The HTH cro/C1-type domain-containing protein poses a problem of mixed chemistry. At the site considered here, hydrophobic side chains on helices and a loop lie among acidic and basic ones, so a binder must cover nonpolar surface while accommodating charges of both signs.

Target sequence: MEDGKAYKMNLELIKKARIEKGDSLQKMVNLIEVLDKTKYYRRENGIINFKPEEIPLIAHILEIPLEKMFIKVSKKEIHCSK

Starting antibody Fv: VH: QVQLKQSDAELVKPGASVKISCKASGYTFTWRFAHWVKQKPEQGLDWIGYIFIDISFTKYNEKFKDKVTLTADKSSSTASMHLNSLTSEDSAVYFCKRRVGTIEYWGQGTTLTVSS VL: DILMTQSHKFMSTSVGDRVSITCKASQDIEKLLAWYQQKPGRSPKVLIYSASNRQTGVPDRFTGSGSGTDFTLTISNVQSEDLTDYFCQQSDDFPWTFGVGTKLELK

Predicted structure:
Amino acid sequence: MEDGKAYKMNLELIKKARIEKGDSLQKMVNLIEVLDKTKYYRRENGIINFKPEEIPLIAHILEIPLEKMFIKVSKKEIHCSK
Amino acid sequence: QVQLKQSDAELVKPGASVKISCKASGYTFTWRFAHWVKQKPEQGLDWIGYIFIDISFTKYNEKFKDKVTLTADKSSSTASMHLNSLTSEDSAVYFCKRRVGTIEYWGQGTTLTVSS
Amino acid sequence: DILMTQSHKFMSTSVGDRVSITCKASQDIEKLLAWYQQKPGRSPKVLIYSASNRQTGVPDRFTGSGSGTDFTLTISNVQSEDLTDYFCQQSDDFPWTFGVGTKLELK
């Protein structure tokens, strides 16, 4: 049982994958359709969270296995989740 | 030329189900999202939902989640909307649409008439 | 849900006039608003996206303005083919929602 563990989005992997595919922010937005450039930028840079429904779309477009979209965090990081 | 072609108008009885299809044709980029919109005879548009065709991921307007099921067949470039338990309130024109960059493509619309 | 309000269901105008159609969002939607034109029996056609950007092929007599909650579509030098229906639509959050529309009629 992994009590007290939490997960956050692996934003570094998401950004790296986009850059490695050669996708500008505008190209990424065109592929997602349901976000504009500003909304995508804020998410990729951790200013606001991706919504749960956005995660499968991003994972598929960037060819990231869904399980790799998250990383484990310490209890200290959980308390700073604002 | 990119086109979205919808299935023909339907006249159906209350309580029946119907499938409205939307097929992408012409030289085009990969079709990923199909959005569906309902328009009642007078005017006013309701966004029904979308399907992300690549993985058949759907999002519904809560208003329609028990009425509508969205599906897609990637190999035929066809998105479909299934409406169940039809009533006169379902009589409308239904549009499919997609966006590529800033350009929107709309189907010609499918008129559904539910006769009592 | 974000409510989109077009205060005038009908507006009367004359060819050559300038008319402004308004749309108000129930919350701040930044510039995530589109204006559509729809002629009878036809599908909607986008005129303006992102509040103020004219779509390719749309005459420059159509201009969009506003941000936040208050938006305006202005048609200068109204032509006879402009006497039809206009809708605003927000794309800030799901469900995407439309105004009820404004019908331009000949005075």

All structures and binding effects described here are computed, with none measured by experiment. Numbering is sequential along each chain. Antibody residues are labelled heavy or light, and unlabelled residues belong to the target.

In the starting model, heavy F33, F52 and F57 surround target L57, while heavy Y50 and light F94 meet V34. Heavy K59, light D92 and light E30 form salt bridges with E53, K39 and R42, respectively. This design is the first lead.

## Round 1: heavy 50 and 99

Heavy Y50I + R99K is disfavored by the calculation. In the starting design, heavy Y50 rests against V34 and heavy R99 hydrogen-bonds to the backbone of E33. The variant cannot be placed reliably on the target, so the cause remains unresolved.

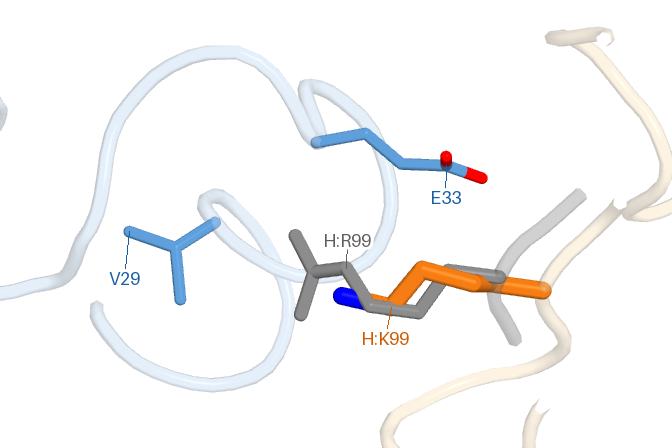
Heavy R99K near target V29 and E33, with the old side chain gray, the new one orange and target residues blue. The close-ups each come from a single predicted structure, whose polar contacts are dashed; the text follows the consensus of the predictions, so the two can differ.

## Round 2: position 31 of each chain

With heavy W31Q + light K31T, the modelled interface improves. Neither position touches the target consistently before or after, so contacts do not explain the gain. Both edits pass into the current lead.

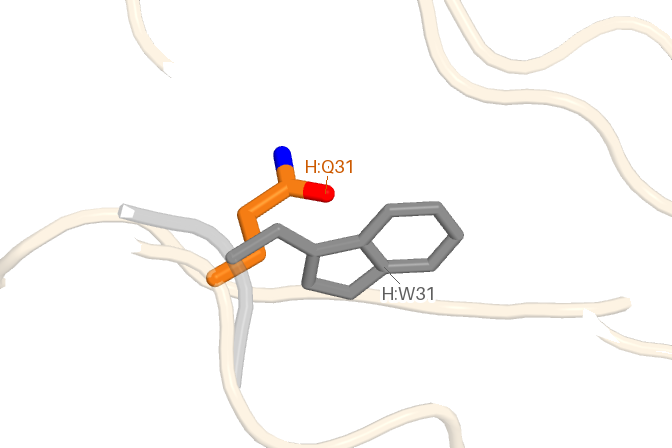
Heavy W31Q, with no target residue close enough to be drawn.

## Round 3: heavy 52 and 99

Heavy F52H + R99K is predicted to destabilize the complex. Heavy F52 covers L57, H60 and I61, whereas histidine only grazes L57 and H60. The lysine loses the arginine's hydrogen bond to the N30 backbone and scarcely reaches E33. Heavy D54 also releases H60, and these losses may together outweigh a new bond from heavy Q31 to the N30 backbone.

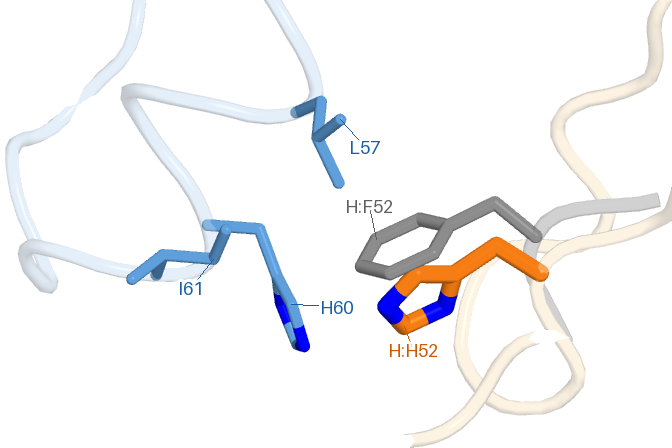
Heavy F52H beside target L57, H60 and I61.

## Round 4: heavy 50 and 52

The calculation favors heavy Y50I + F52H, which becomes the current lead. Isoleucine keeps the contact with V34, and histidine retains only L57. Heavy Q31 now lies against N30 and L31 and hydrogen-bonds to the N30 backbone, although light E30 loses its salt bridge. The smaller side chains may let the antibody settle differently. Each edit was disfavored alongside heavy R99K, so context evidently matters.

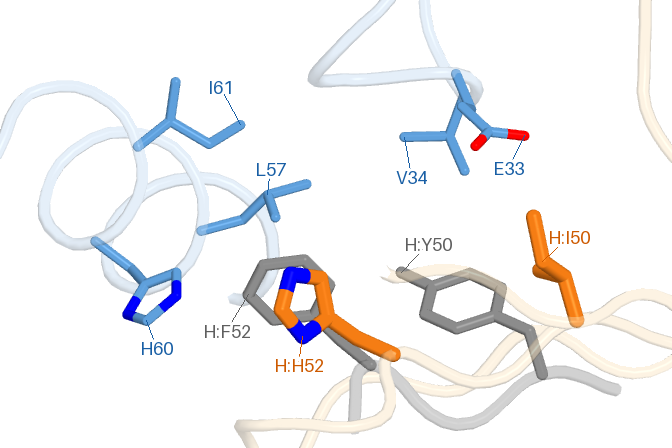
Heavy Y50I + F52H with target V34, L57, H60 and I61.

## Round 5: heavy 57 and 59

On introducing heavy F57I + K59R, the modelled interface deteriorates sharply. Heavy F57 spans V34, E53 and L57, but isoleucine reaches only P56 and L57. The salt bridge from heavy 59 to E53 disappears, and the arginine sits near the like-charged K51. A broad ring at heavy 57 may help hold this region in register.

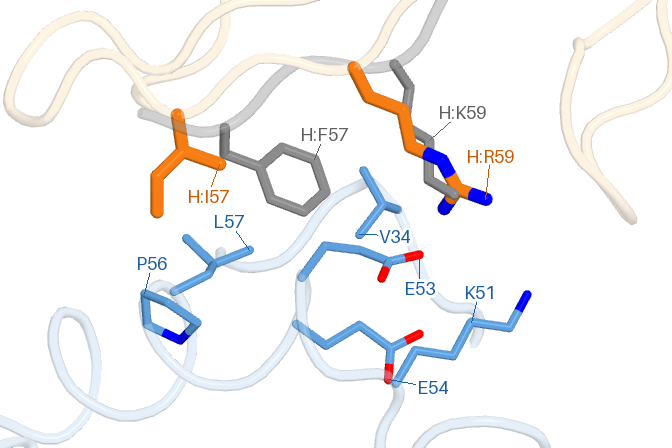
Heavy F57I + K59R near target V34, K51, E53, P56 and L57.

## Round 6: heavy 33 and 57

Heavy F33P + F57L is strongly disfavored by the calculation. The edits remove the ring that lies across I32, E33 and L57 and the one spanning V34, E53 and L57. No dependable binding geometry emerges, plausibly because too little of this surface can be covered.

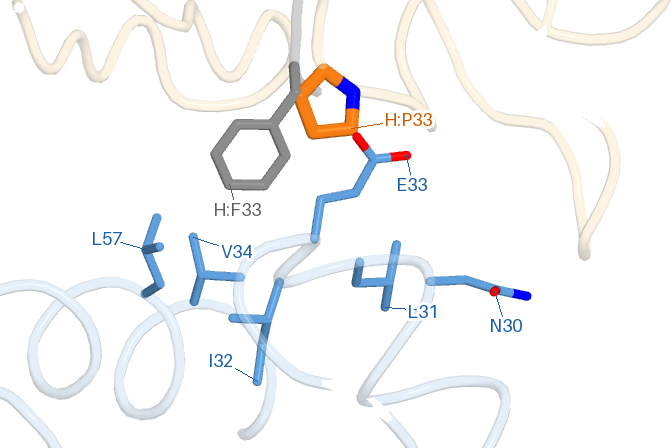
Heavy F33P near target I32, E33, V34 and L57.

## Round 7: heavy 33, light 32 and 92

Heavy F33L + light L32Y + light D92S is predicted to destabilize the complex greatly. Besides removing the ring at heavy 33, it enlarges the residue facing D36 and deletes the charge paired with K39. The model finds no reliable placement, and the effects cannot be separated.

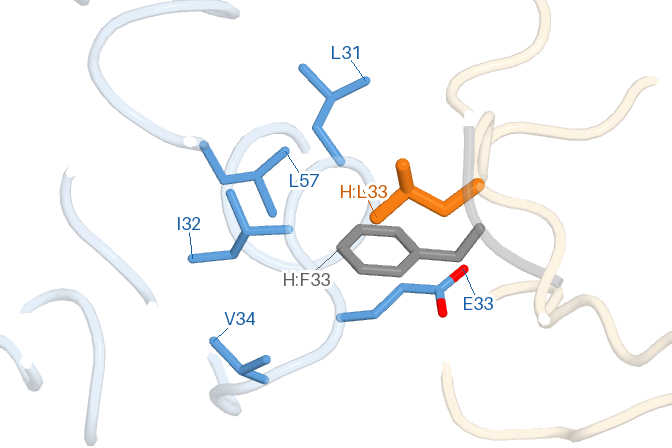
Heavy F33L near target I32, E33 and L57.

## Round 8: heavy 57, 59 and 99

Heavy F57W + K59R + R99K is predicted to stabilize the complex. Tryptophan preserves the contacts with V34, E53 and L57 and adds a hydrogen bond to the E53 backbone, which phenylalanine cannot donate. Heavy R59 lies along E53 and keeps the salt bridge, unlike in round 5. Heavy K99 rests on E33, which arginine only brushed. All three edits join the current lead, with the credit undivided.

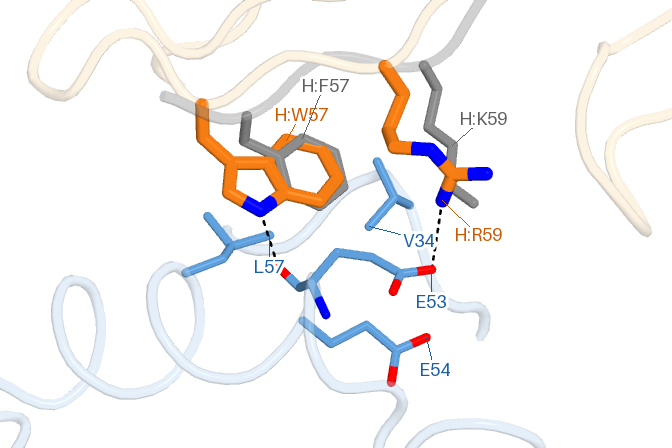
Heavy F57W + K59R with target V34, E53 and L57.

## Round 9: heavy 30 and light 32

The modelled interface deteriorates with heavy T30F + light L32T. Phenylalanine gives up the threonine's marginal contact with L31 and finds no regular partner. Light 32 still meets D36, so the contacts explain little.

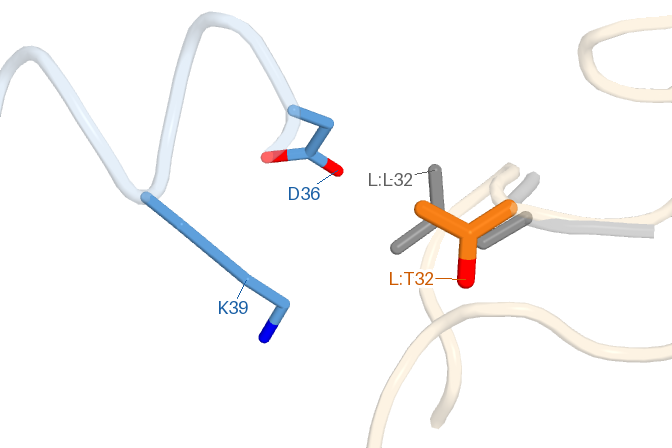
Light L32T beside target D36 and K39.

## Round 10: heavy 52 and 57

The double reversion heavy H52F + W57F is disfavored by the calculation. Heavy F52 regains H60 and I61, but heavy 57 loses its bond to the E53 backbone and heavy K99 leaves E33. Broader hydrophobic coverage apparently does not compensate.

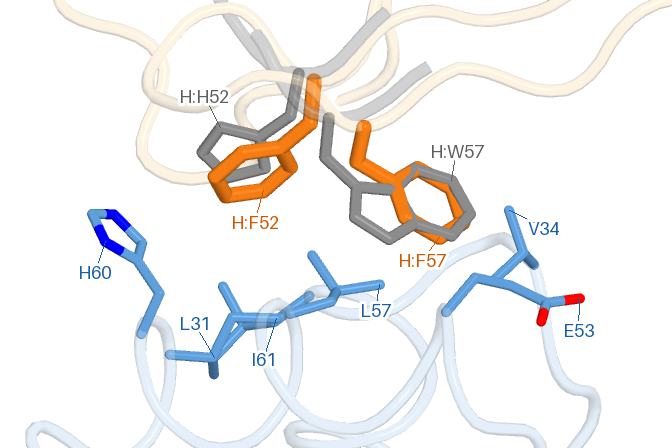
Heavy H52F + W57F with target V34, E53, L57, H60 and I61.

## Round 11: heavy 33 and 55

Under heavy F33I + I55W, the modelled interface deteriorates severely. A branched side chain replaces the ring over I32, E33 and L57, and a bulky indole replaces the isoleucine against H60. The variant has no trustworthy placement, and either change could be responsible.

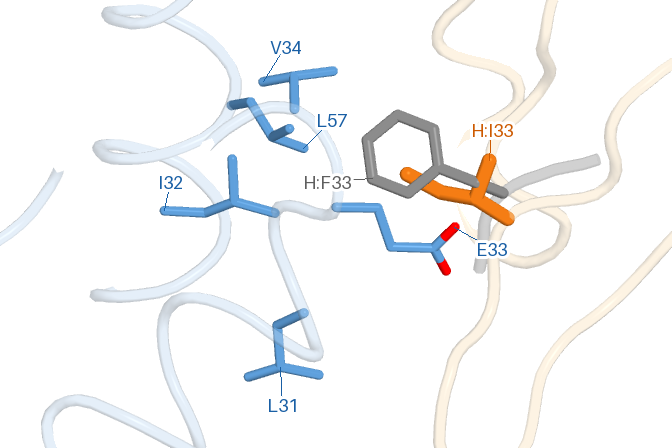
Heavy F33I near target I32, E33 and L57.

## Round 12: heavy 32, 55 and 101

The calculation strongly disfavors heavy R32G + I55Y + G101A. Tyrosine adds P56 to the contact with H60, glycine loses a faint contact with E33, and heavy 101 still just skims N30. More telling may be that heavy Q31 loses its hydrogen bonds to N30 and E33, perhaps because the neighboring glycine loosens its loop.

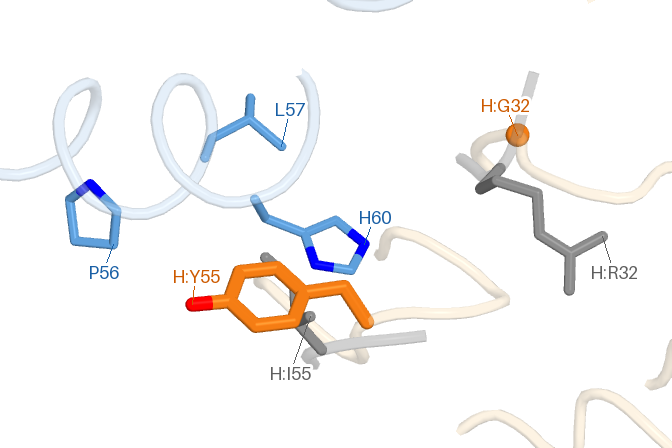
Heavy R32G + I55Y, with target P56, L57 and H60.

## Round 13: heavy 55 and light 92

Heavy I55W + light D92A is predicted to destabilize the complex markedly. Tryptophan extends from H60 to L57 and I61 and hydrogen-bonds to H60. Alanine keeps the backbone hydrogen bond to K39 but cannot form the salt bridge, and heavy R59 approaches K51. The electrostatic cost may dominate, though the added bulk could also contribute.

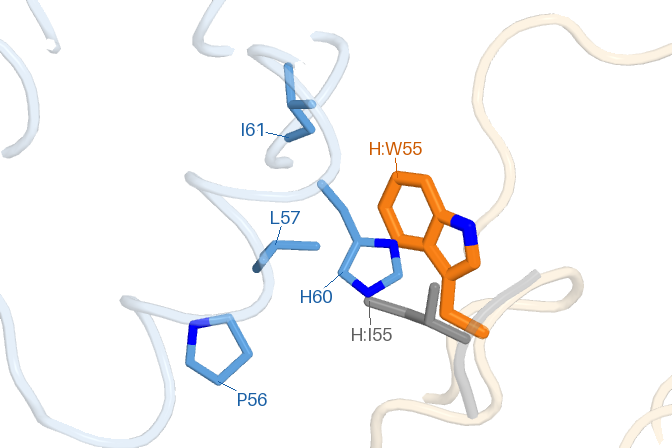
Heavy I55W against target L57, H60 and I61.

## Round 14: heavy 31, 33 and 57

With heavy Q31H + F33M + W57F, the modelled interface deteriorates. Histidine touches N30 and L31 without the glutamine's hydrogen bonds, methionine keeps E33 and L57 but misses I32, and phenylalanine again forfeits the E53 backbone bond. Each loss is a plausible contributor.

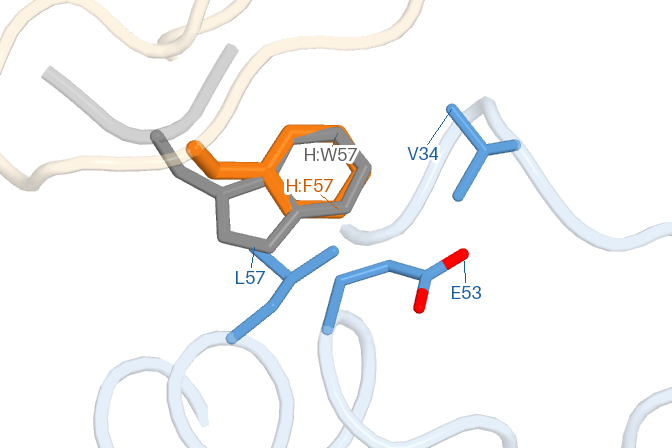
Heavy W57F with target V34, E53 and L57.

## Round 15: heavy 35 and 54

Heavy H35Y + D54L is heavily disfavored by the calculation. Tyrosine hydrogen-bonds to E33 as histidine did, and leucine meets H60 more fully than aspartate. However, heavy R32 takes over the bonding to N30 and E33 from heavy Q31, suggesting an unfavorable rearrangement of their loop.

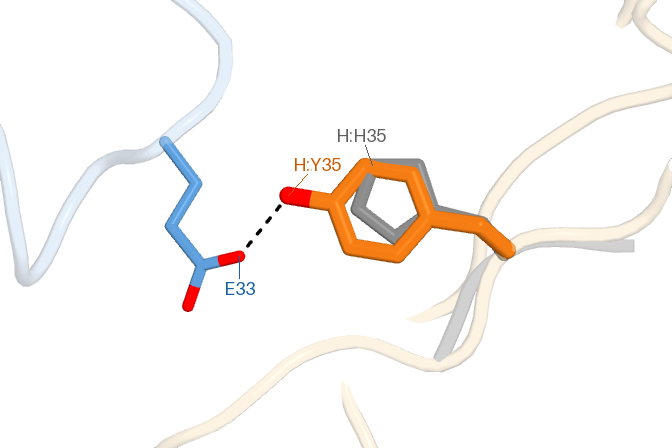
Heavy H35Y beside target E33.

## Round 16: heavy 33 and 99, light 92

The modelled interface deteriorates substantially with heavy F33L + heavy K99R + light D92G. Leucine retains E33 but loses I32 and L57, while arginine makes only glancing contact with E33. Glycine keeps the backbone bond to K39 without the salt bridge, and light F94 leaves V34. Hydrophobic packing and charge pairing thus appear to erode together.

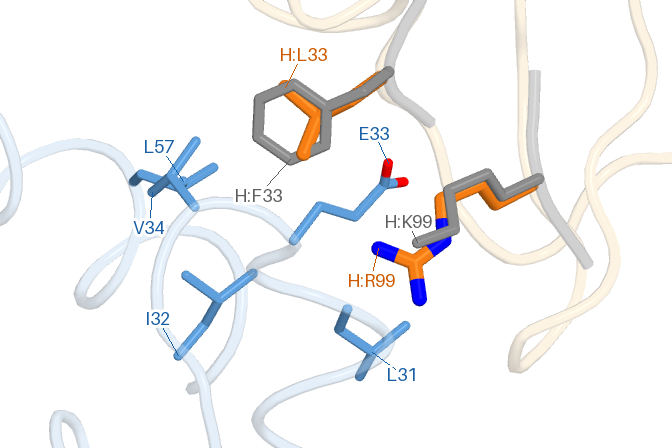
Heavy F33L + K99R near target I32, E33, V34 and L57.

## Round 17: heavy 31 and light 94

Heavy Q31I + light F94W is predicted to destabilize the complex considerably. Isoleucine cannot reproduce the amide's hydrogen bonds to N30 and E33, and it makes no lasting contact. Tryptophan meets V34 as phenylalanine did, so the visible loss is at heavy 31, though the larger ring may also cost something.

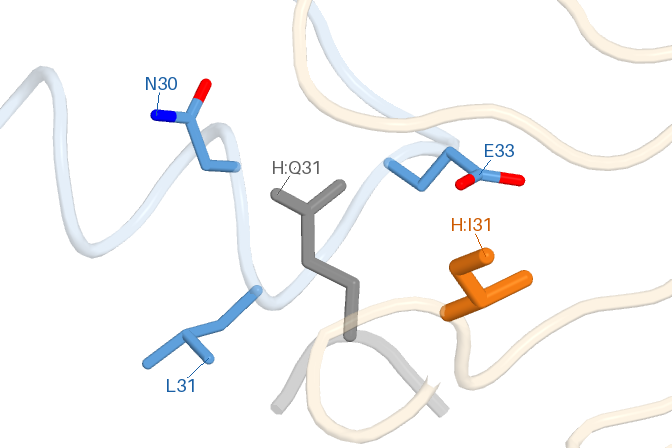
Heavy Q31I near target N30, L31 and E33.

## Round 18: heavy 31 and 35

The calculation disfavors heavy Q31N + H35K by a wide margin. Asparagine preserves the hydrogen bonds to N30 and E33, and lysine replaces the histidine's hydrogen bond to E33 with a salt bridge. Yet light F94 loses V34, and light D92 nears the like-charged D36. The new charge pair may come at the expense of the light chain's fit.

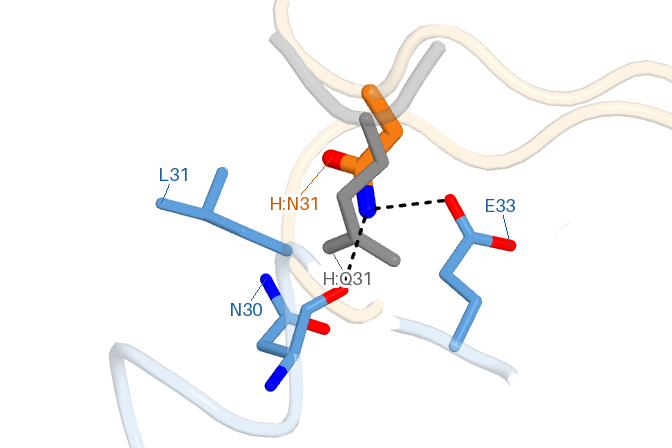
Heavy Q31N near target N30, L31 and E33.

## The final design and the site's preferences

The round 8 lead is the best design overall, with a confidently modelled interface that is strongly favored over the starting one. It carries heavy W31Q + Y50I + F52H + F57W + K59R + R99K, together with light K31T.

Final sequence: VH: QVQLKQSDAELVKPGASVKISCKASGYTFTQRFAHWVKQKPEQGLDWIGIIHIDISWTRYNEKFKDKVTLTADKSSSTASMHLNSLTSEDSAVYFCKRKVGTIEYWGQGTTLTVSS VL: DILMTQSHKFMSTSVGDRVSITCKASQDIETLLAWYQQKPGRSPKVLIYSASNRQTGVPDRFTGSGSGTDFTLTISNVQSEDLTDYFCQQSDDFPWTFGVGTKLELK

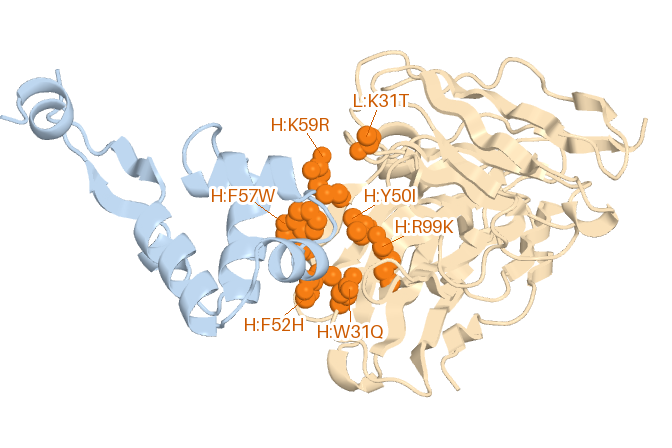
The final complex, with the target pale blue, the binder pale orange and side chains that differ from the start as orange spheres.

Because edits always came in combination, preferences at single positions are inferences. The predictions favor aromatic cover over target I32, V34 and L57: phenylalanine at heavy 33, tryptophan at heavy 57, where it also bonds to the E53 backbone, and light F94 and W96 against V34. Smaller residues are suitable at heavy 50 and 52, as isoleucine and histidine together.

Around this patch, the predictions favor matched polar partners. Heavy Q31 bonds to the N30 backbone and E33, with heavy H35 and K99 also meeting E33. Heavy R59 pairs with E53, and light D92 with K39.

They argue against nonaromatic residues at heavy 33 or 57, large rings at heavy 55, loss of the acid at light 92, and changes that pull heavy Q31 from its partners. Extra contact around H60 is no predicted advantage in itself, since it repeatedly accompanies a poorer modelled interface.